Side-chain swaps in a minibinder against a phage protein

A tryptophan, the only one in the target sequence, sits on a helix of the phage protein considered here. The site around it is mostly helical and mixes hydrophobic side chains with charged ones. The binder is a 63-residue miniprotein with three helices.

Target sequence: MERNQEEIKQHEARVEKEKKRLDKVFKSIPDDKKRVAQGLIVQAARMRVLLDDAWLDIQEKGDYELFTQSENAPAYERERPIAKLFNSRDAAYQKIIMQLSKLLPEEIDVVVDKETGNLKSLLNGNK

Starting binder: QLSIKELLRIRKFLVKTVRVYDGDDDDDDDVDINAILEKILNNPEKYYPYVPLAKQIKKALKQ

Modelled complex:
Amino acid sequence: MERNQEEIKQHEARVEKEKKRLDKVFKSIPDDKKRVAQGLIVQAARMRVLLDDAWLDIQEKGDYELFTQSENAPAYERERPIAKLFNSRDAAYQKIIMQLSKLLPEEIDVVVDKETGNLKSLLNGNK
Amino acid sequence: QLSIKELLRIRKFLVKTVRVYDGDDDDDDDVDINAILEKILNNPEKYYPYVPLAKQIKKALKQ
């Protein structure tokens, strides 16, 4: 019982640490965007911890298992539930990260006559 | 297919994220984006959520 509560506290601390990291990334955004960012940041932090734990489990035990539906049927390989969940949560996490990146303030406004000609300069920050 | 504006926002996000993970509070605009991209791509255990975004920026830099 005590060990289970200690694991919950450690999990919550890991989530809070990731949340604080993301809060720092978005500390300067406008107030009208902070409410949207806060919801996404909490979701991202929770998913990051779950994904990290699932990844370690998958690296340790593999992403497939032998499954027997009944004692009278031969076993067959199937994707472990945790591996299936990891894949779907990773996809959702990538979408959340993309949405968060769009909340950052606009960069330099540059008029580009030919996109390919000036894109490399803009991404490198030539100023 | 990402616009120039979206690519610049992703660039800013990746720079800020790496600085926060490294404990660097400096908001210096003079940043070597190629160093940031290499850090993300060479340390996927730490940065794997950002690898797809880093690849988009790296692809745009090759064009």

All structures and outcomes here come from computer prediction, and none is measured. Each mutant carries one or more swaps in the binder and is compared with the template, the best design so far, which at first is the starting binder.

If p.Arg9Met, p.Phe13Val and p.Gln63Ile are made together, would you call the result a stronger or weaker binder?

Result: Weaker, by prediction. In the template, Phe13 on helix 1 rests against the target's Val25, Phe26 and Ile97. Binder Arg9 only grazes the target, and the terminal Gln63 has no lasting contact. The mutant cannot be placed reliably on the target. Valine may be too small for the hydrophobic patch, though the three swaps cannot be separated.

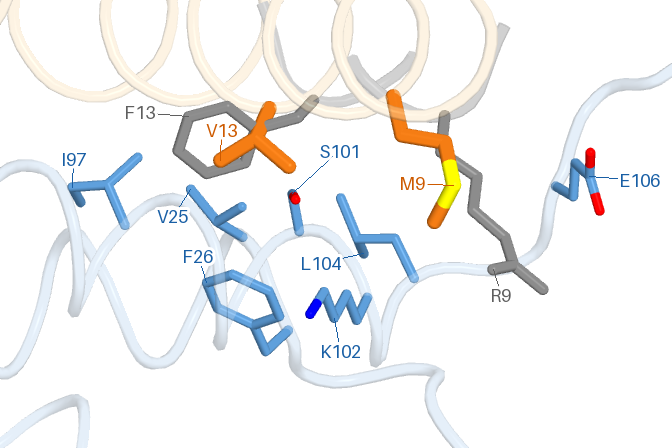
Swaps p.Phe13Val and p.Arg9Met, with old side chains in gray, new ones in orange, and target residues including Val25, Phe26, Ile97 and Lys102 in blue. In every panel, a dashed line is a polar contact in that particular model; some don't hold up in repeat predictions, and the text doesn't count them.

True or false: the mutant with p.Leu7Phe, p.Arg9Val and p.Tyr50Arg is predicted to bind less tightly than the template.

Result: True, predicted binding is weaker. Binder Leu7 on helix 1 normally touches target Leu119, while binder Arg9 and Tyr50 make only glancing contacts. No trustworthy arrangement emerges for the mutant. An arginine at position 50 could be repelled by target Arg48, or phenylalanine could crowd position 7, but neither is tested alone.

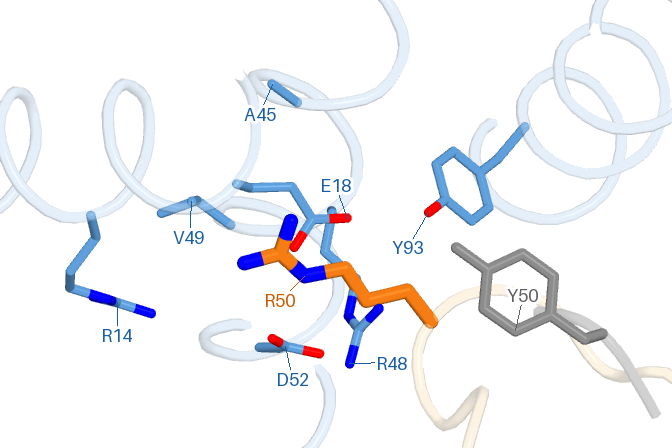
Swap p.Tyr50Arg, overlaid on the template's pose, near target Glu18, Arg48, Asp52 and Tyr93.

Say we engineer p.Arg11Lys into the binder. Gain, loss, or no real change in binding?

Result: A large predicted gain, and this mutant becomes the template. Arg11 on helix 1 lies against target Leu123 and hydrogen-bonds to its backbone. Lysine keeps both contacts and adds a bond to the backbone of target Asn126. Elsewhere, binder Arg9 settles against target Lys102, and binder Tyr21 loses its bond to target Glu18. Lysine's flexible chain and amino group may suit the backbone carbonyls here, although such modest changes do not fully explain so large a gain.

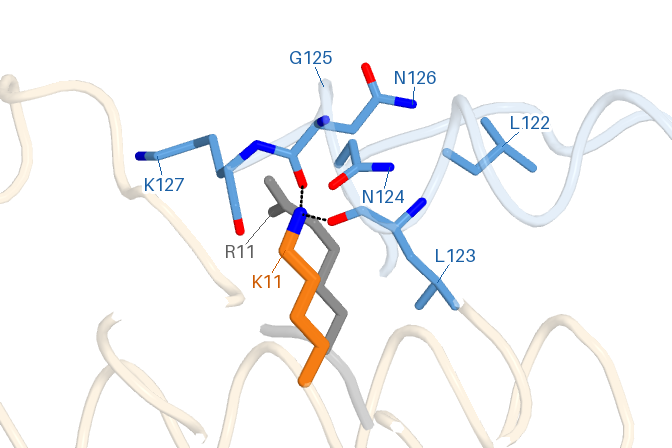
Swap p.Arg11Lys beside the target stretch from Leu122 to Lys127.

Would you keep or drop a mutant with p.Lys12Arg, p.Val20Ala and p.Tyr48Gly?

Result: Drop it; predicted binding suffers badly. The template's Tyr48 on helix 3 nestles among target Leu51, Asp52, Trp55 and Phe86, hydrogen-bonding to the first two. Binder Val20 touches target Arg21, Lys24 and Val25, and binder Lys12 meets target Leu104 and forms a salt bridge with Glu107. The mutant has no dependable placement. Losing the tyrosine ring is a plausible cause, but all three swaps may contribute.

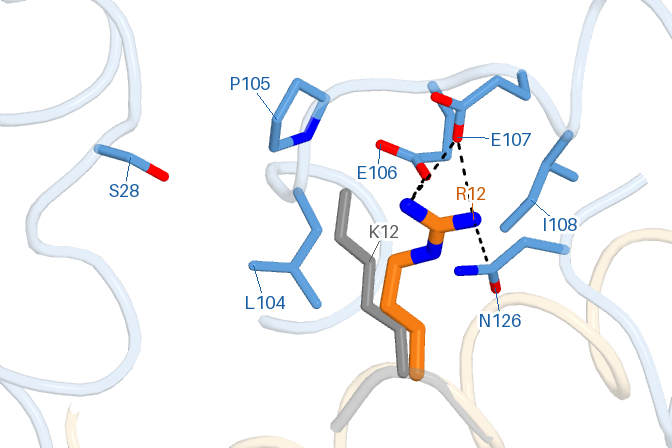
Swap p.Lys12Arg with target Ser28, Leu104, Pro105 and Glu107.

If p.Leu53Thr is made, would you expect a stronger or weaker binder?

Result: Much weaker in the prediction. Leu53 on helix 3 only brushes target Gln94, Ile97 and Met98, yet with threonine the model cannot settle on a complex. Those light contacts do not explain the loss. A small, polar, beta-branched residue may unsettle the helix or the binder's own packing.

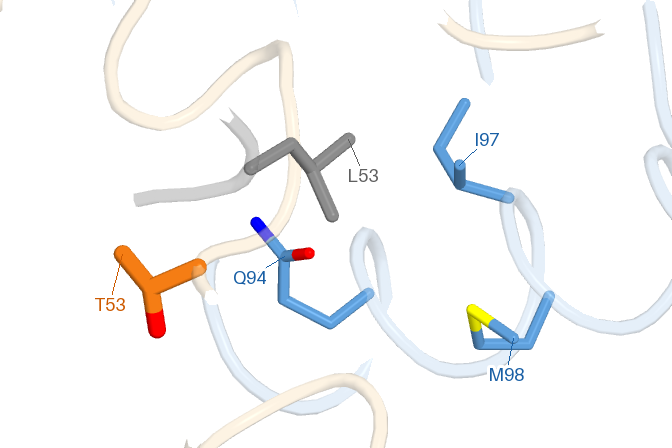
Swap p.Leu53Thr with target Gln94, Ile97 and Met98.

True or false: combining p.Ile4Glu, p.Val20Ala and p.Tyr48Gly gives looser predicted binding than the template has.

Result: True, it is predicted to bind far less tightly. Binder Ile4 on helix 1 leans on target Leu119, a poor partner for a charged glutamate. The other swaps again trim position 20 and strip the ring from position 48. The mutant's position on the target is uncertain, and no single swap can be blamed.

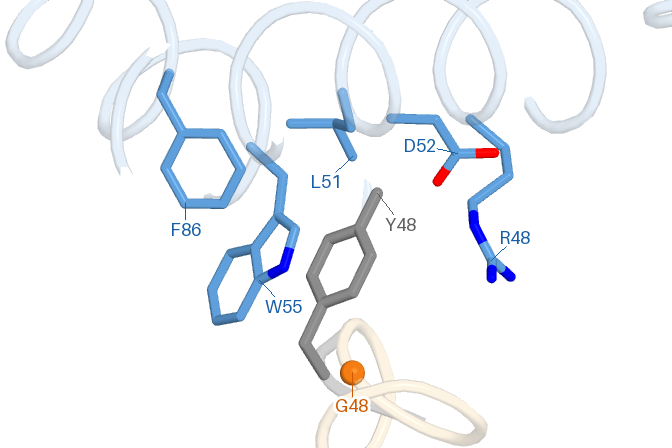
Swap p.Tyr48Gly, overlaid on the template's pose, with target Leu51, Asp52, Trp55 and Phe86.

Say we put p.Val20Thr into the binder. Gain, loss, or no real change?

Result: A predicted gain, so Thr20 joins Lys11 in the template. Valine at this helix 1 position touches target Arg21, Lys24 and Val25. Threonine stays against Arg21 and Val25 and adds a hydrogen bond to Arg21, probably helping because it offers a hydroxyl in nearly the same shape. Binder Tyr21 regains its bond to target Glu18, and binder Arg9 bonds to the backbone of target Leu104. Binder Lys11 shifts a bond from target Asn126 to Gly125, while binder Ile33 leaves target Asn124.

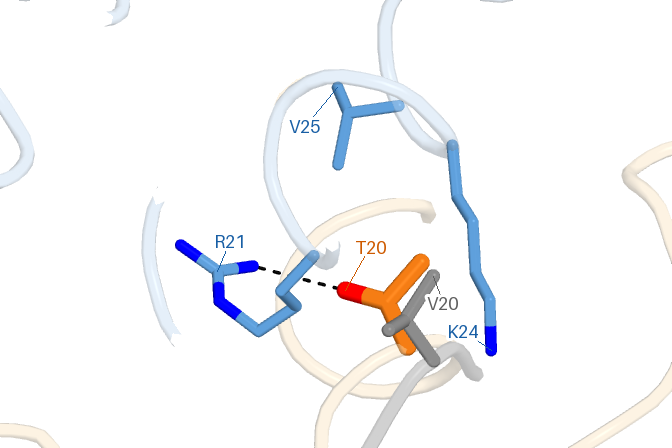
Swap p.Val20Thr with target Arg21, Lys24 and Val25.

Would you keep or drop the combination of p.Leu7Pro, p.Asp30Asn and p.Gln63Phe?

Result: Drop it; computed binding falls sharply. In the template, Leu7 contacts target Leu119, the loop residue Asp30 hydrogen-bonds to target Asn126, and Gln63 just reaches target Lys120. The mutant yields no convincing complex. Proline tends to break helices and may distort helix 1, though its effect is not isolated.

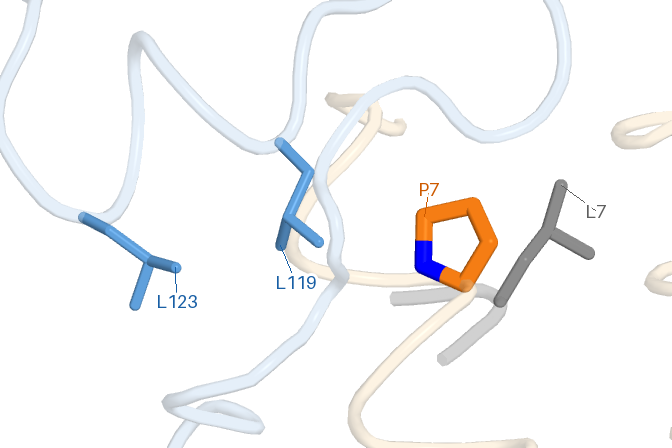
Swap p.Leu7Pro with target Leu119 and Leu123.

If p.Leu7Lys, p.Tyr48Lys and p.Pro49Val are made, is the binder stronger or weaker?

Result: Predicted to be far weaker. Besides changing Leu7 and Tyr48, this mutant removes binder Pro49, which fits against target Arg48 and Tyr93 and bonds through its backbone to Gln94. The new contacts cannot be read with confidence. Two lysines facing partly hydrophobic surfaces are likely to be costly, but each swap's share is unknown.

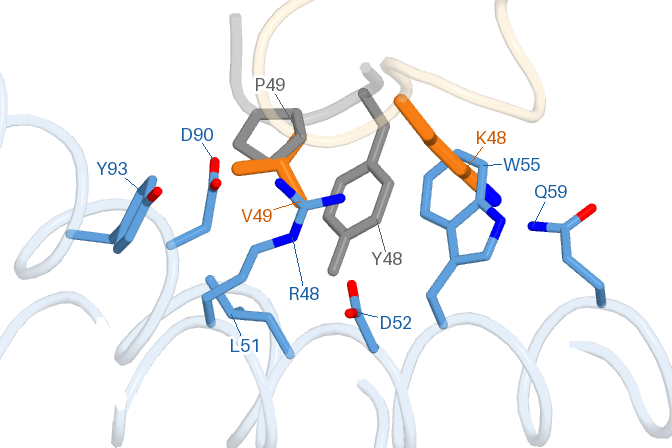
Swaps p.Tyr48Lys and p.Pro49Val, overlaid on the template's pose, with target Arg48, Asp52, Trp55 and Tyr93.

True or false: the p.Lys11Arg mutant is predicted to bind less tightly than the template.

Result: False; predicted binding is roughly equal, and the template keeps Lys11. Arginine preserves the packing and backbone bond with target Leu123. The bond to target Gly125 disappears, as does the one from binder Arg9 to target Leu104. Lysine's earlier advantage therefore seems to depend on context, since with Thr20 present either residue serves.

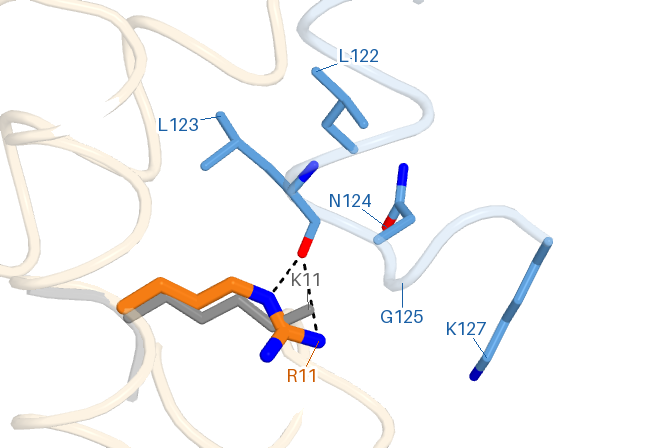
Swap p.Lys11Arg with target Leu123, Asn124 and Gly125.

Say we introduce p.Leu53Val. Gain, loss, or no real change in binding?

Result: A predicted loss. Leucine skims target Gln94, Ile97 and Met98, whereas valine skims only Gln94. Binder Ile33 also recovers its contact with target Asn124. Valine and threonine are both shorter than leucine and beta-branched, which suggests that this position needs leucine's reach or its preference for helices.

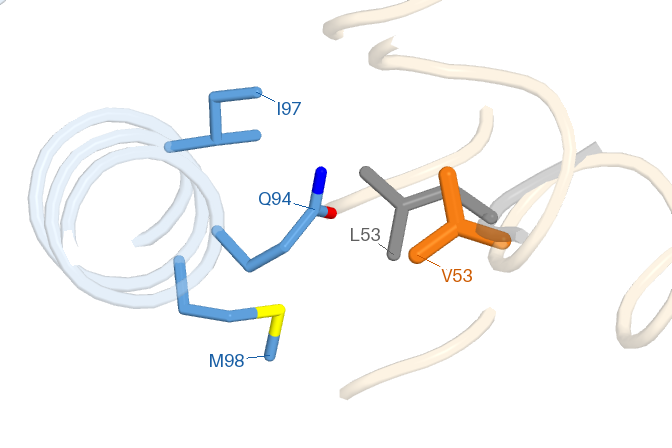
Swap p.Leu53Val with target Gln94, Ile97 and Met98.

Would you keep the p.Phe13Trp mutant or drop it?

Result: Drop it; modelled binding suffers greatly. Binder Phe13 sits among target Val25, Phe26, Ile97 and Ser101, and with tryptophan no reliable fit is found. Both residues are aromatic, so the likely difficulty is that the larger ring system has too little room.

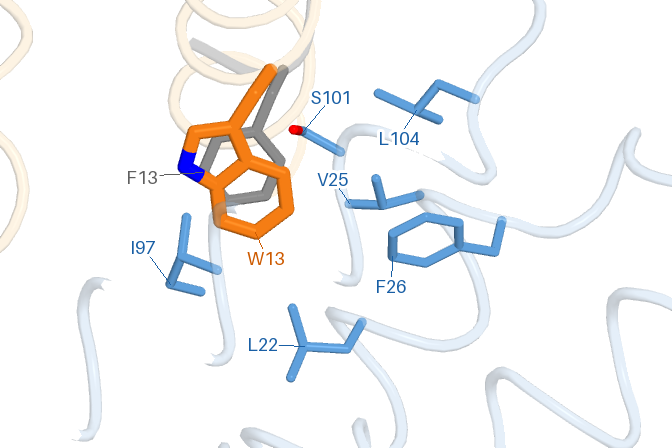
Swap p.Phe13Trp with target Val25, Phe26, Ile97 and Ser101.

If p.Tyr48Thr is made, would you call the binder stronger or weaker?

Result: Far weaker, as computed. Tyrosine touches target Leu51, Asp52, Trp55 and Phe86, bonding to the backbone of the first two and to the side chain of Asp52. Threonine holds none of these contacts, and binder Tyr50 loses a hydrogen bond to target Arg48. This swap isolates position 48, where a hydroxyl apparently does little without the ring that carries it to the target.

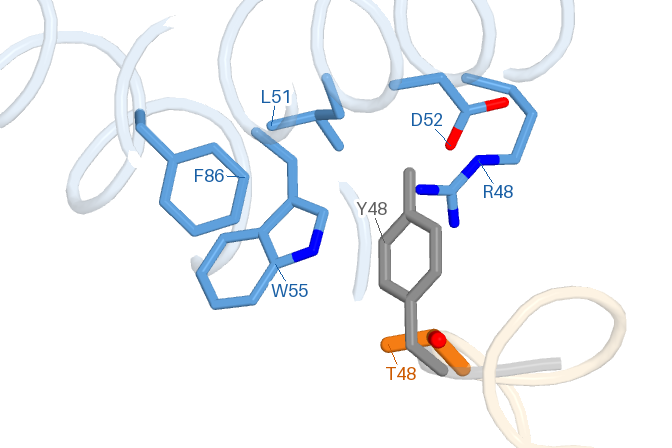
Swap p.Tyr48Thr with target Leu51, Asp52, Trp55 and Phe86.

True or false: a mutant with p.Lys11Arg, p.Asp26Val and p.Glu45Asp is predicted to bind less tightly than the template.

Result: False; it is predicted to bind more tightly, and all three swaps enter the template. On helix 3, Glu45 hardly meets target Trp55, but the shorter Asp45 hydrogen-bonds to it. In the binder's loop, Asp26 has no stable partner, while Val26 grazes target Lys24. Binder Arg11 holds target Leu123, with the same two bonds lost as before. Since p.Lys11Arg alone is neutral, the gain probably involves one or both of the other swaps.

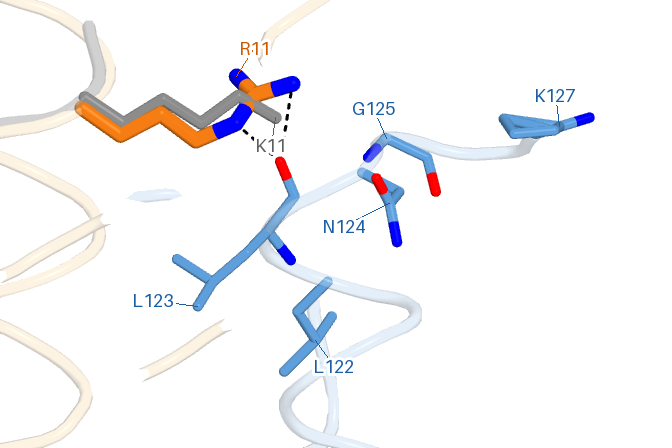
Swap p.Lys11Arg with target Leu122, Leu123 and Gly125.

Say we build p.Thr20Asn into the binder. Gain, loss, or no real change?

Result: A large predicted loss. Binder Thr20 bonds to target Arg21 and lies against both Arg21 and Val25, while the asparagine mutant cannot be positioned with any certainty. Asparagine can also form hydrogen bonds, so the compact branched shape shared by threonine and valine seems to matter.

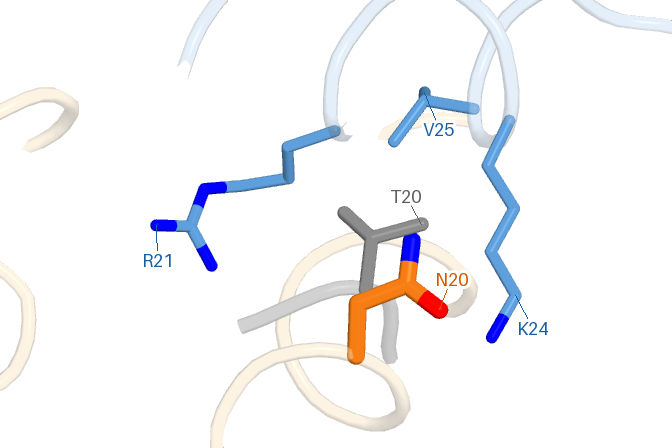
Swap p.Thr20Asn with target Arg21, Lys24 and Val25.

Would you keep or drop p.Phe13Asp?

Result: Drop it; binding is expected to be far poorer. The binder loses the ring that covers target Val25, Phe26 and Ile97, and no credible bound arrangement remains. Aspartate would probably leave a gap and bury a charge against hydrophobic side chains.

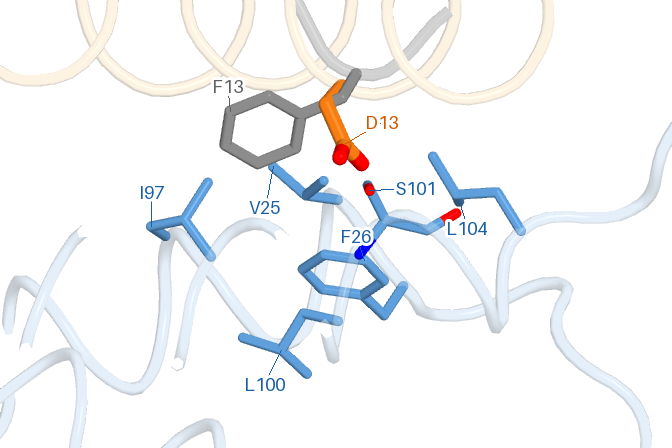
Swap p.Phe13Asp, overlaid on the template's pose, with target Val25, Phe26 and Ile97.

If p.Asp24Glu is made, is the result a stronger or weaker binder?

Result: Neither; predicted binding is comparable, and the template stays. Neither acid makes a persistent target contact from this binder loop, so a longer side chain with the same charge presumably changes little.

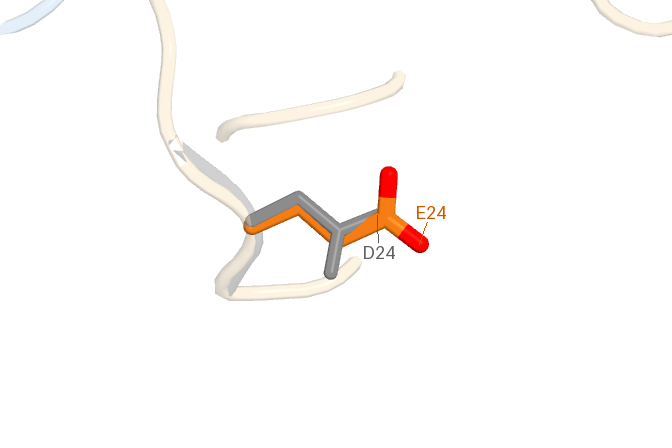
Swap p.Asp24Glu, with no target residue near enough to draw.

The best design overall is the template that results from p.Lys11Arg, p.Asp26Val and p.Glu45Asp. It ranks far above the starting binder, and its interface is predicted with confidence. Because position 11 is arginine again, it differs from the start only by p.Val20Thr, p.Asp26Val and p.Glu45Asp.

Final binder: QLSIKELLRIRKFLVKTVRTYDGDDVDDDDVDINAILEKILNNPDKYYPYVPLAKQIKKALKQ

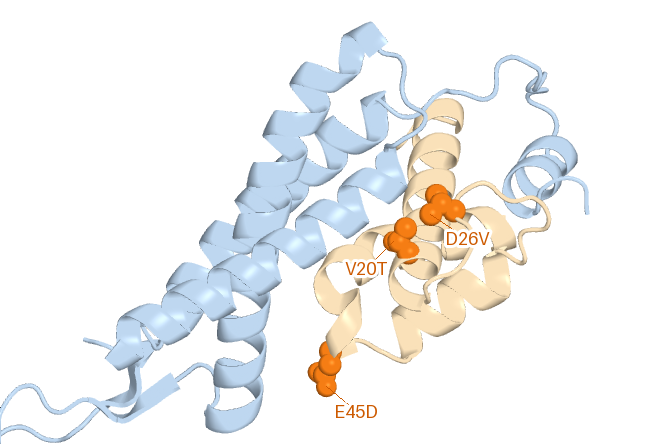
The whole final complex, with the target in pale blue, the binder in pale orange, and side chains that differ from the start as orange spheres.

The predictions favor a binder with two aromatic anchors. Phe13 covers target Val25, Phe26 and Ile97, while Tyr48 combines ring packing near target Trp55 and Phe86 with hydrogen bonds to Leu51 and Asp52. Binder position 20 does best with threonine, which is small, branched and able to bond to target Arg21. Position 53 prefers leucine, and with Thr20 present, position 11 accepts lysine or arginine against the backbone of target Leu123.

Support is less direct for the binder's hydrophobic Ile4 and Leu7, for Pro49 and Tyr50, and for Val26 and Asp45, since these change only alongside other swaps. The predictions argue against extra bulk or a negative charge at position 13, asparagine at 20, loss of the ring at 48, and short beta-branched side chains at 53.